A tyrosine on a helix of the target, a response regulator, offered a binder both an aromatic face and a hydrogen-bonding hydroxyl. Around it lay leucines, valines, a loop proline and several charged side chains.

Target sequence: MSGAATSKLRPRRVLVVEDEYLLAVDLARSLERFGAEVLGPVATVEEALAMIKDAKVIDGAVLDINLNGVPVYPVAEALQQRGAPFIFASGYDATAVPARFDSIPRVPKPVDTEALARRLMAFTITDASPDD

Starting design, a 67-residue helical minibinder: SRRLRREEAEVERDLAQIPRQAPKLARRIEESKDPRSRRLYERQFRRAAVLYLRPQRILRRLRAEAQ

Predicted complex (target, then binder):
């Protein structure tokens, strides 16, 4: 019965893949304050892949490049196959990112979680059909 | 029900993880040489305290409802 404007039809669903618990929860809470539905947070590649497989809709994601020593790249590939946009969060170590991900935005840690959440929400809202 | 069980699991994770992780944040605050990084870690530390109080309130409510 709610006749909302099309720009406000549903909460954006944002996946959070982060092994540092307090950062993950802080980011999730920030996203929720902006009205997002958070998928996860999850701490491992396996959990993230299961979440991607089970989710009908993923509007965006933030991926920690290094999940307790395990590279996040299989998750990034799965998101690309879905056409879901995402942002990398990079740790304090310089970590080479494979060239196939050069166009993916990266933010350094420590992450300003409110600023990142705002950026992710703007990112998911502008995911409209290409202008031809 | 399923929603209640999920809420309890989330509360239990927060109660277990926040105290373990807070000393790591305290060390990062002490070790930060960059003022921007230190302010971000300090903000995260303060939010962790708020997050810790919230799960305790939820758990008390759930236990009261089960009595």
């Amino acid at each position: 019965m709610s006749g909302a404007a099309t720009s406000k039809l549903r909460p954006r669903r944002v996946l959070v893949v982060e092994d540092e618990y307090l950062l993950a929860v802080d980011l999730a809470r920030s996203l929720e304050r902006f009205g997002a539905e958070v998928l996860g947070p999850v701490a491992t590649v396996e959990e993230a892949l299961a979440m991607i497989k089970d989710a009908k809709v993923i509007d965006g994601a933030v991926l920690d490049i290094n999940l307790n020593g395990v590279p996040v790249y299989p998750v990034a590939e799965a998101l690309q196959q879905r056409g879901a946009p995402f942002i990398f969060a990079s740790g304090y170590d310089a970590t080479a990112v494979p060239a196939r991900f050069d166009s993916i935005p990266r933010v350094p840690k420590p992450v300003d979680t409110e600023a990142l959440a705002r950026r992710l929400m703007a990112f998911t809202i502008t995911d409209a059909s290409p202008d031809d | 029900s399923r929603r209640l069980r999920r809420e309890e699991a989330e509360v239990e994770r927060d109660l277990a993880q926040i105290p373990r992780q807070a000393p790591k944040l305290a060390r990062r605050i002490e070790e930060s040489k960059d003022p921007r990084s230190r302010r971000l870690y300090e903000r995260q530390f303060r939010r962790a305290a708020v997050l810790y109080l919230r799960p305790q309130r939820i758990l008390r409510r759930l236990r009261a409802e089960a009595q």

All structures here were predicted, and every statement about binding rests on computed assessments of their interfaces, not on measurement. Each step altered the best design so far, called the baseline. The starting design could not be placed on the target with confidence.

## Step 1: Q44R + R47F

Variant Q44R + R47F had higher predicted affinity than the starting design and became the baseline. A defined complex emerged, with both new residues on the binder's second helix. Arg44 lay against target Leu22 and Leu23 and hydrogen-bonded to the Val111 backbone, while Phe47 rested on target Val25 and Asp26. Arginine can cover nonpolar surface with its stem while donating hydrogen bonds at its tip, and phenylalanine supplies a broad nonpolar face. Either or both may have settled the pose.

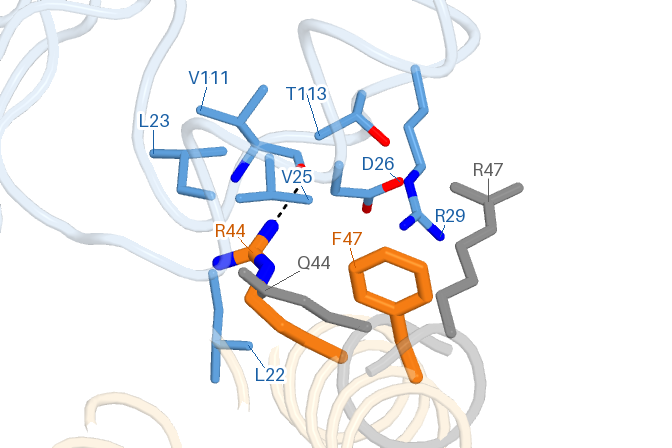
Q44R + R47F near target Leu22, Leu23, Val25, Asp26 and Val111, with old side chains in gray, new ones in orange and target residues in blue. These views use one predicted model apiece and draw its polar contacts as dashes; the text goes by what most predictions agree on, which may be fewer bonds.

## Step 2: R44Y

R44Y was flagged as probably far looser than the baseline. The binder lost its defined placement, so Arg44 stayed. A rigid tyrosine presumably could not both follow the target's leucines and reach the Val111 backbone.

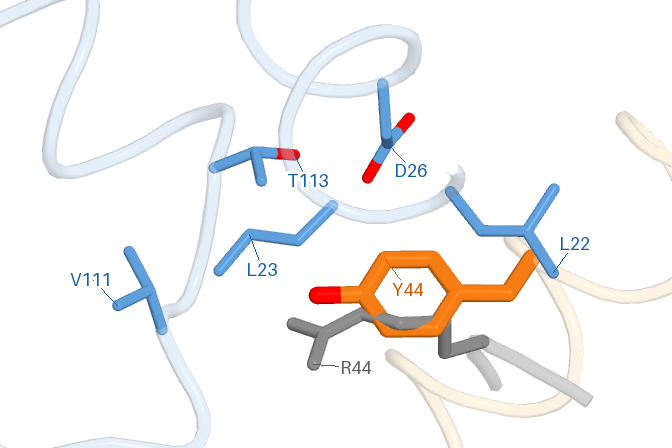
R44Y beside target Leu22, Leu23 and Val111.

## Step 3: Q21E

Computationally, the binder carrying Q21E bound more favorably than the baseline and replaced it. On the first helix, binder Gln21 had lain against target Tyr21 and Leu22. Glutamate kept those contacts, reached target Glu20 and hydrogen-bonded to the backbone of Tyr21 and Leu22. Backbone NH groups at the start of a helix often lack partners, and a carboxylate capping them would explain the gain.

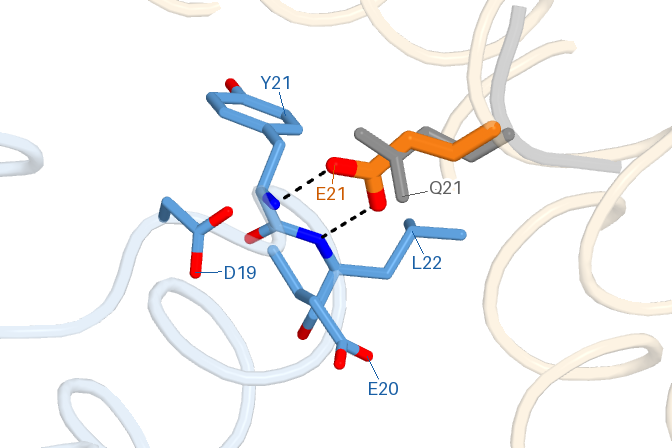
Q21E beside target Asp19, Glu20, Tyr21 and Leu22.

## Step 4: R28E + R54M

The predicted affinity of R28E + R54M fell far below the baseline's, and the pair was discarded. No reliable pose remained. Binder Arg28, on the first helix, had formed a salt bridge with target Glu20, whereas Arg54, on the second, had sat near the like charge of target Arg29. Setting an acid opposite Glu20 may have outweighed any relief near Arg29, but the effects were not separated.

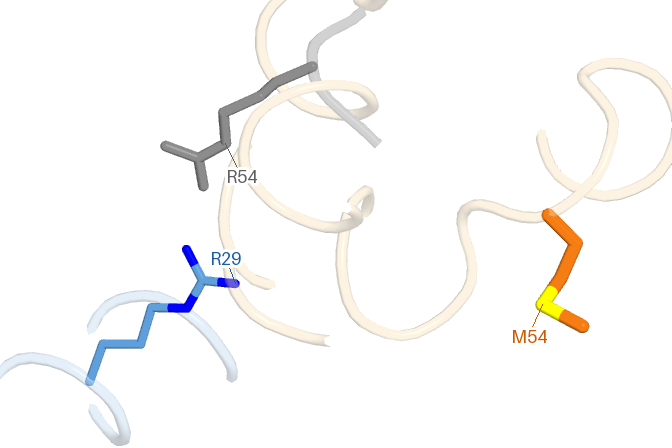
R54M near target Arg29, with the variant laid onto the earlier design's pose.

## Step 5: I18M + S37Y

I18M + S37Y probably bound much more loosely, according to the prediction, and was dropped. Ile18 on the binder's first helix had touched target Leu22, and Ser37 on the second had touched target Pro110. With the larger or longer replacements, the pose became uncertain. Crowding by tyrosine and loss of isoleucine's branched shape were both plausible causes.

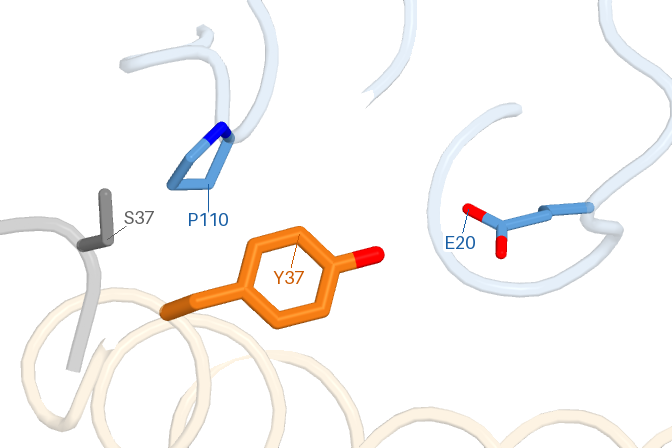
S37Y near target Glu20 and Pro110.

## Step 6: R13Y + Q17W

In the model, R13Y + Q17W compared very unfavorably with the baseline, which stood. Arg13 and Gln17, a turn apart on the binder's first helix, had both leaned on target Tyr21. Aromatic rings can stack with tyrosine, yet this variant found no dependable position, perhaps because the rings adapted less readily than the flexible chains they replaced.

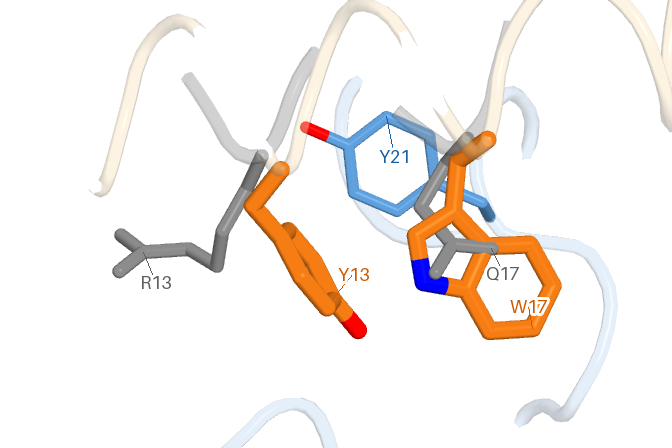
R13Y + Q17W around target Tyr21.

## Step 7: Q17L + I18F

Variant Q17L + I18F had much lower predicted affinity and was set aside. Binder Gln17 and Ile18 had met target Tyr21 and Leu22, respectively, and without them the arrangement was unresolved. Greater hydrophobicity did not suffice, possibly because phenylalanine overfilled the space beside Leu22.

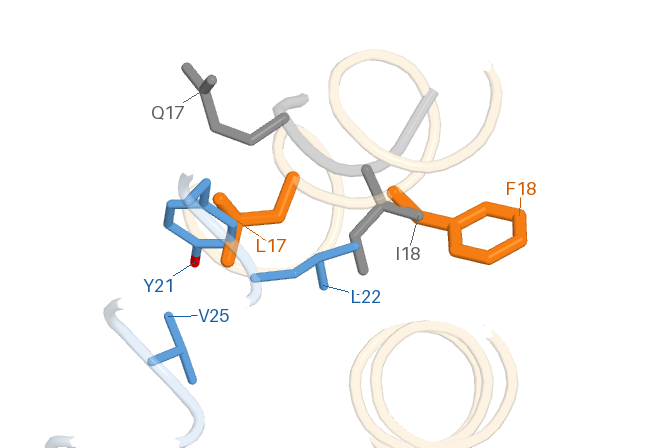
Q17L + I18F near target Tyr21, Leu22 and Val25, with the variant laid onto the earlier design's pose.

## Step 8: E31T

E31T was predicted to be indistinguishable from the baseline and was not carried forward. Neither side chain at this first-helix position made a lasting contact with the target. Binder Phe47 gained a contact with target Arg29, without evident benefit.

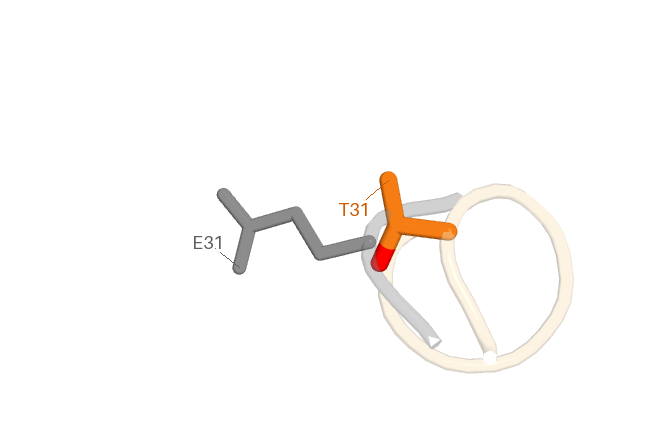
E31T, with no target residue close enough to be drawn.

## Step 9: E21D

Computationally, E21D bound less favorably than the baseline, so glutamate remained. Binder Asp21 still touched target Leu22 but lost the backbone hydrogen bonds and the contacts with Glu20 and Tyr21. Binder Asp14 also lost a backbone hydrogen bond with target Tyr21. Aspartate has the same charge but is one methylene shorter, suggesting that an acid here needed sufficient reach.

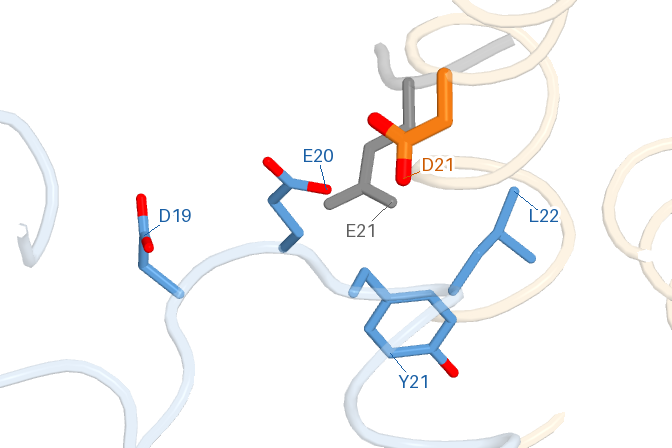
E21D beside target Asp19, Glu20, Tyr21 and Leu22.

## Step 10: I18M + R28K

For I18M + R28K, predicted affinity was far lower, and the baseline was kept. Both changes looked conservative, yet the complex could no longer be modelled reliably. Methionine altered the binder's shape against target Leu22, and lysine shortened the side chain that had bridged to target Glu20. This step alone could not apportion the loss.

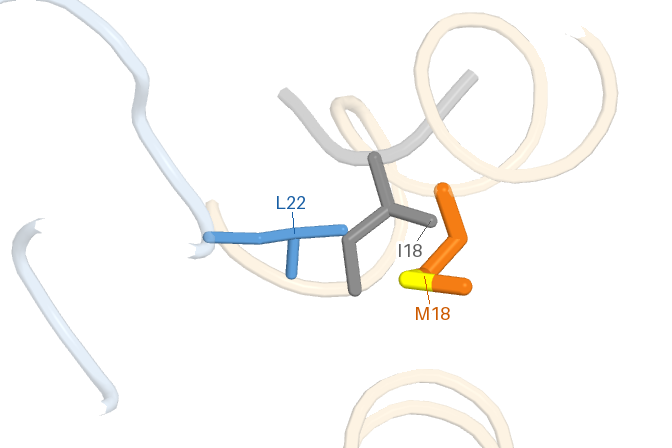
I18M beside target Leu22.

## Step 11: E10F + D14E

E10F + D14E was judged probably looser in the prediction and was not retained. On the binder's first helix, Glu10 had grazed target Tyr21, while Asp14 had lain against it and hydrogen-bonded to it. The variant's placement was doubtful. Both substitutions added bulk, which may have crowded the tyrosine.

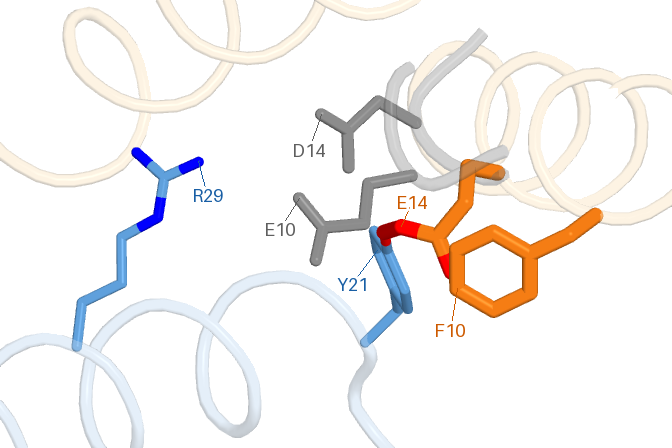
E10F + D14E near target Tyr21 and Arg29.

## Step 12: A48F

The binder carrying A48F was computed to bind far less favorably, and the baseline held. Ala48 on the second helix had rested directly against target Leu22, and with phenylalanine no convincing complex formed. The likeliest reading was that the helix passed too close to the leucine to admit a ring.

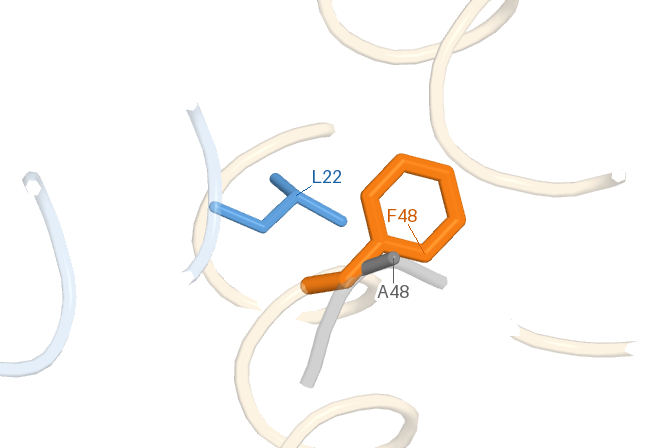
A48F beside target Leu22.

## Step 13: E10Q + R54E + P55R

Variant E10Q + R54E + P55R had higher predicted affinity and became the baseline. Binder Glu54 turned a like-charge encounter with target Arg29 into a salt bridge. Arg55 brought a new positive charge near Arg29, although replacing proline may have regularized the helix, and Gln10 gave up the faint contact with target Tyr21.

Elsewhere, binder Ile18, Phe47 and Leu51 gained contacts with target Tyr21, Arg29 and Val25, respectively, while Asp14 lost its backbone hydrogen bond with Tyr21. The salt bridge offered an attractive explanation, but no substitution was tested alone.

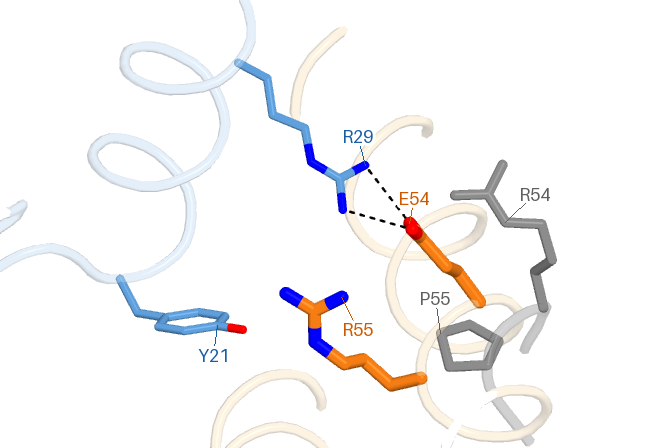
R54E + P55R near target Tyr21 and Arg29.

## Step 14: S37L + R43M + R55D

S37L + R43M + R55D was flagged as probably much looser and went no further. The model lost its clear binding mode. Along the binder's second helix, leucine enlarged the residue touching target Pro110, methionine removed a salt bridge to target Asp112, and aspartate reversed the charge near target Arg29. The last change looked helpful electrostatically, so the other two were the more natural suspects.

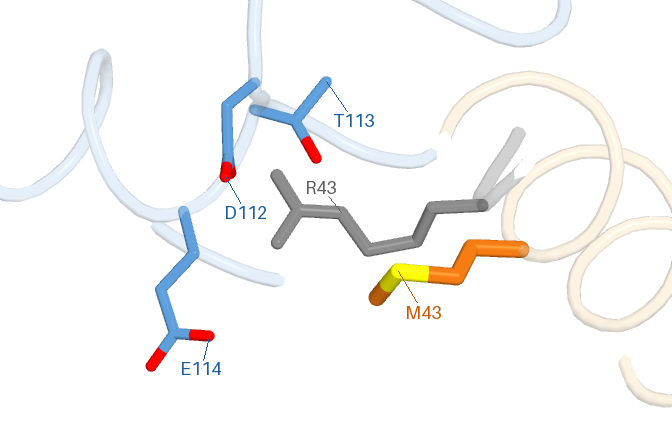
R43M near target Asp112, Thr113 and Glu114.

## Step 15: E21H + R28K

Computationally, E21H + R28K bound comparably to the baseline, which was retained. Binder His21 touched only target Leu22, without glutamate's backbone hydrogen bonds, and Lys28 made no persistent contact in place of the bridge to target Glu20. The contacts did not explain why these losses cost so little. Neither interaction was indispensable in this background, which cast suspicion on I18M in step 10.

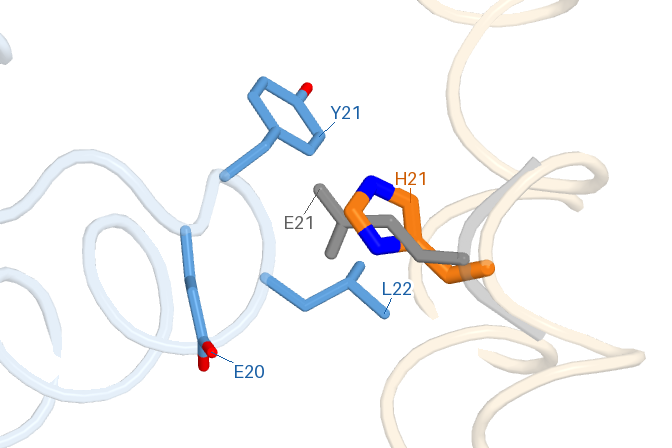
E21H beside target Glu20, Tyr21 and Leu22.

## Step 16: D14G + A48G

The predicted affinity of D14G + A48G exceeded that of the baseline, and both were adopted. Binder Asp14 had touched and hydrogen-bonded to target Tyr21, and Ala48 had rested on target Leu22. The glycines only brushed those residues. Lost contacts cannot themselves explain a gain, but removing side chains may have let the helices settle more comfortably, consistent with the setbacks when these positions were enlarged.

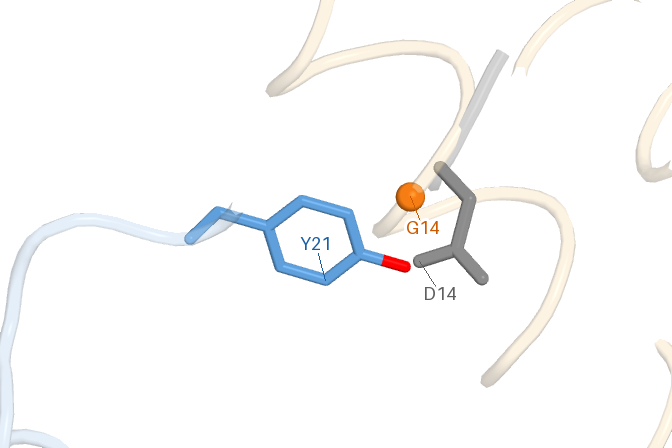
D14G beside target Tyr21.

## Step 17: E21K + S37G + R44N

E21K + S37G + R44N was expected to bind far more loosely and was rejected. Its position on the target was indeterminate. Binder Lys21 could not accept glutamate's backbone hydrogen bonds, Gly37 had no side chain to offer target Pro110, and Asn44 was probably too short to span target Leu22, Leu23 and Val111. Any of these could have contributed.

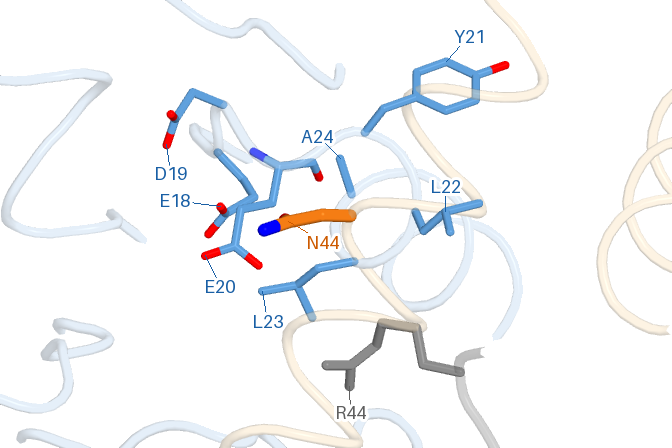
R44N near target Leu22, Leu23 and their neighbors, with the variant laid onto the earlier design's pose.

## Step 18: L25G + Y41L

In the model, L25G + Y41L bound much less favorably, leaving the baseline unchanged. Binder Leu25 on the first helix had only skimmed target Leu22, whereas Tyr41 on the second had lain against target Pro110. No trustworthy pose survived. Aromatic rings pair well with proline, so leucine may have been a poor substitute, though glycine could also have destabilized the first helix.

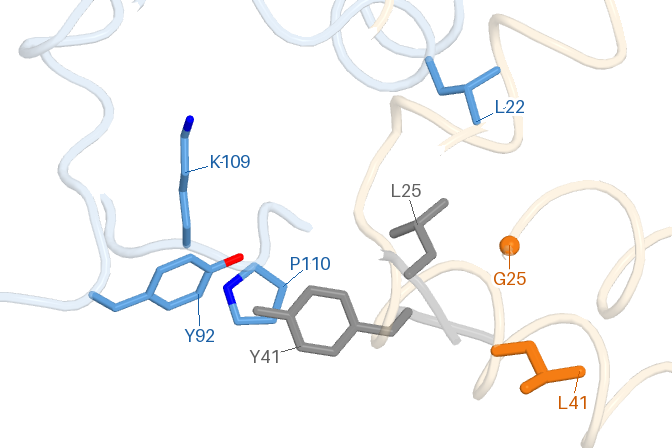
L25G + Y41L near target Leu22, Tyr92, Lys109 and Pro110, with the variant laid onto the earlier design's pose.

## Step 19: Q17S + A22L

Variant Q17S + A22L had predicted affinity similar to the baseline's and was not adopted. On the binder's first helix, Ser17 preserved the contact with target Tyr21, and Leu22 lightly met the target's own Leu22, where alanine had made no regular contact. Binder Arg44 gained a salt bridge with target Asp26, and Arg55 a hydrogen bond to target Tyr21. The added contacts brought no clear advantage.

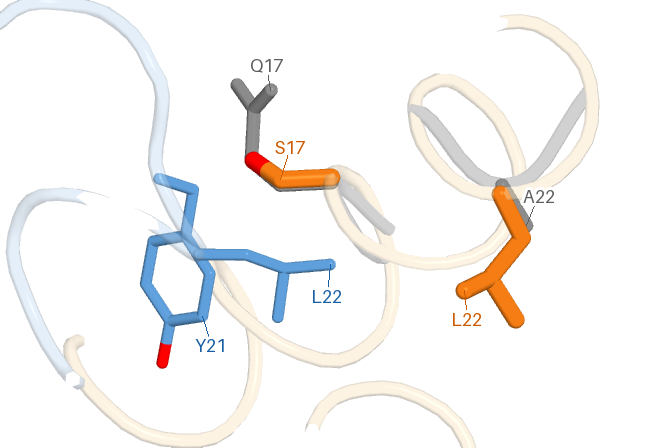
Q17S + A22L near target Tyr21 and Leu22.

## What the target favored

The best design came from step 16 and carried E10Q, D14G, Q21E, Q44R, R47F, A48G, R54E and P55R. It was predicted to bind far better than the starting design, through a confidently modelled interface.

Final sequence: SRRLRREEAQVERGLAQIPREAPKLARRIEESKDPRSRRLYERRFRFGAVLYLERQRILRRLRAEAQ

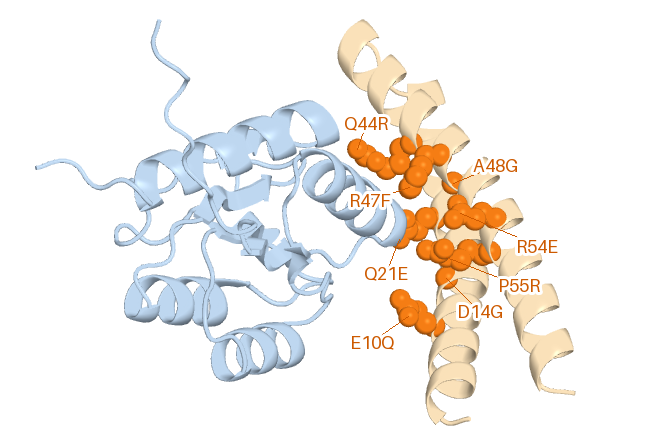
The final complex, with the target in pale blue, the binder in pale orange and side chains that differ from the start as orange spheres.

The predictions favored a close fit around target Tyr21 and Leu22. On the binder's first helix, this meant a modest polar residue at 17, isoleucine at 18 and glutamate at 21 to reach the target backbone, although histidine was tolerated there alongside R28K. On the second helix, Arg44 joined the target's leucines to the Val111 backbone, Phe47 covered Leu22, Val25, Asp26 and Arg29, and Leu51 met Val25. Binder Ser37, Leu40 and Tyr41 gathered around target Pro110, and an acid at 54 complemented target Arg29. Several of these preferences rested on combined substitutions, and Leu40 and Leu51 were never varied.

The predictions most directly disfavored tyrosine at binder position 44, aspartate at 21 and phenylalanine at 48. Variants that replaced Ile18 or Ser37, enlarged position 14 or put a positive charge at 21 also fared poorly, though always with other changes. Overall, the models favored minimal side chains at 14 and 48, where the binder passed close to Tyr21 and Leu22, and long ones where a polar partner had to be reached.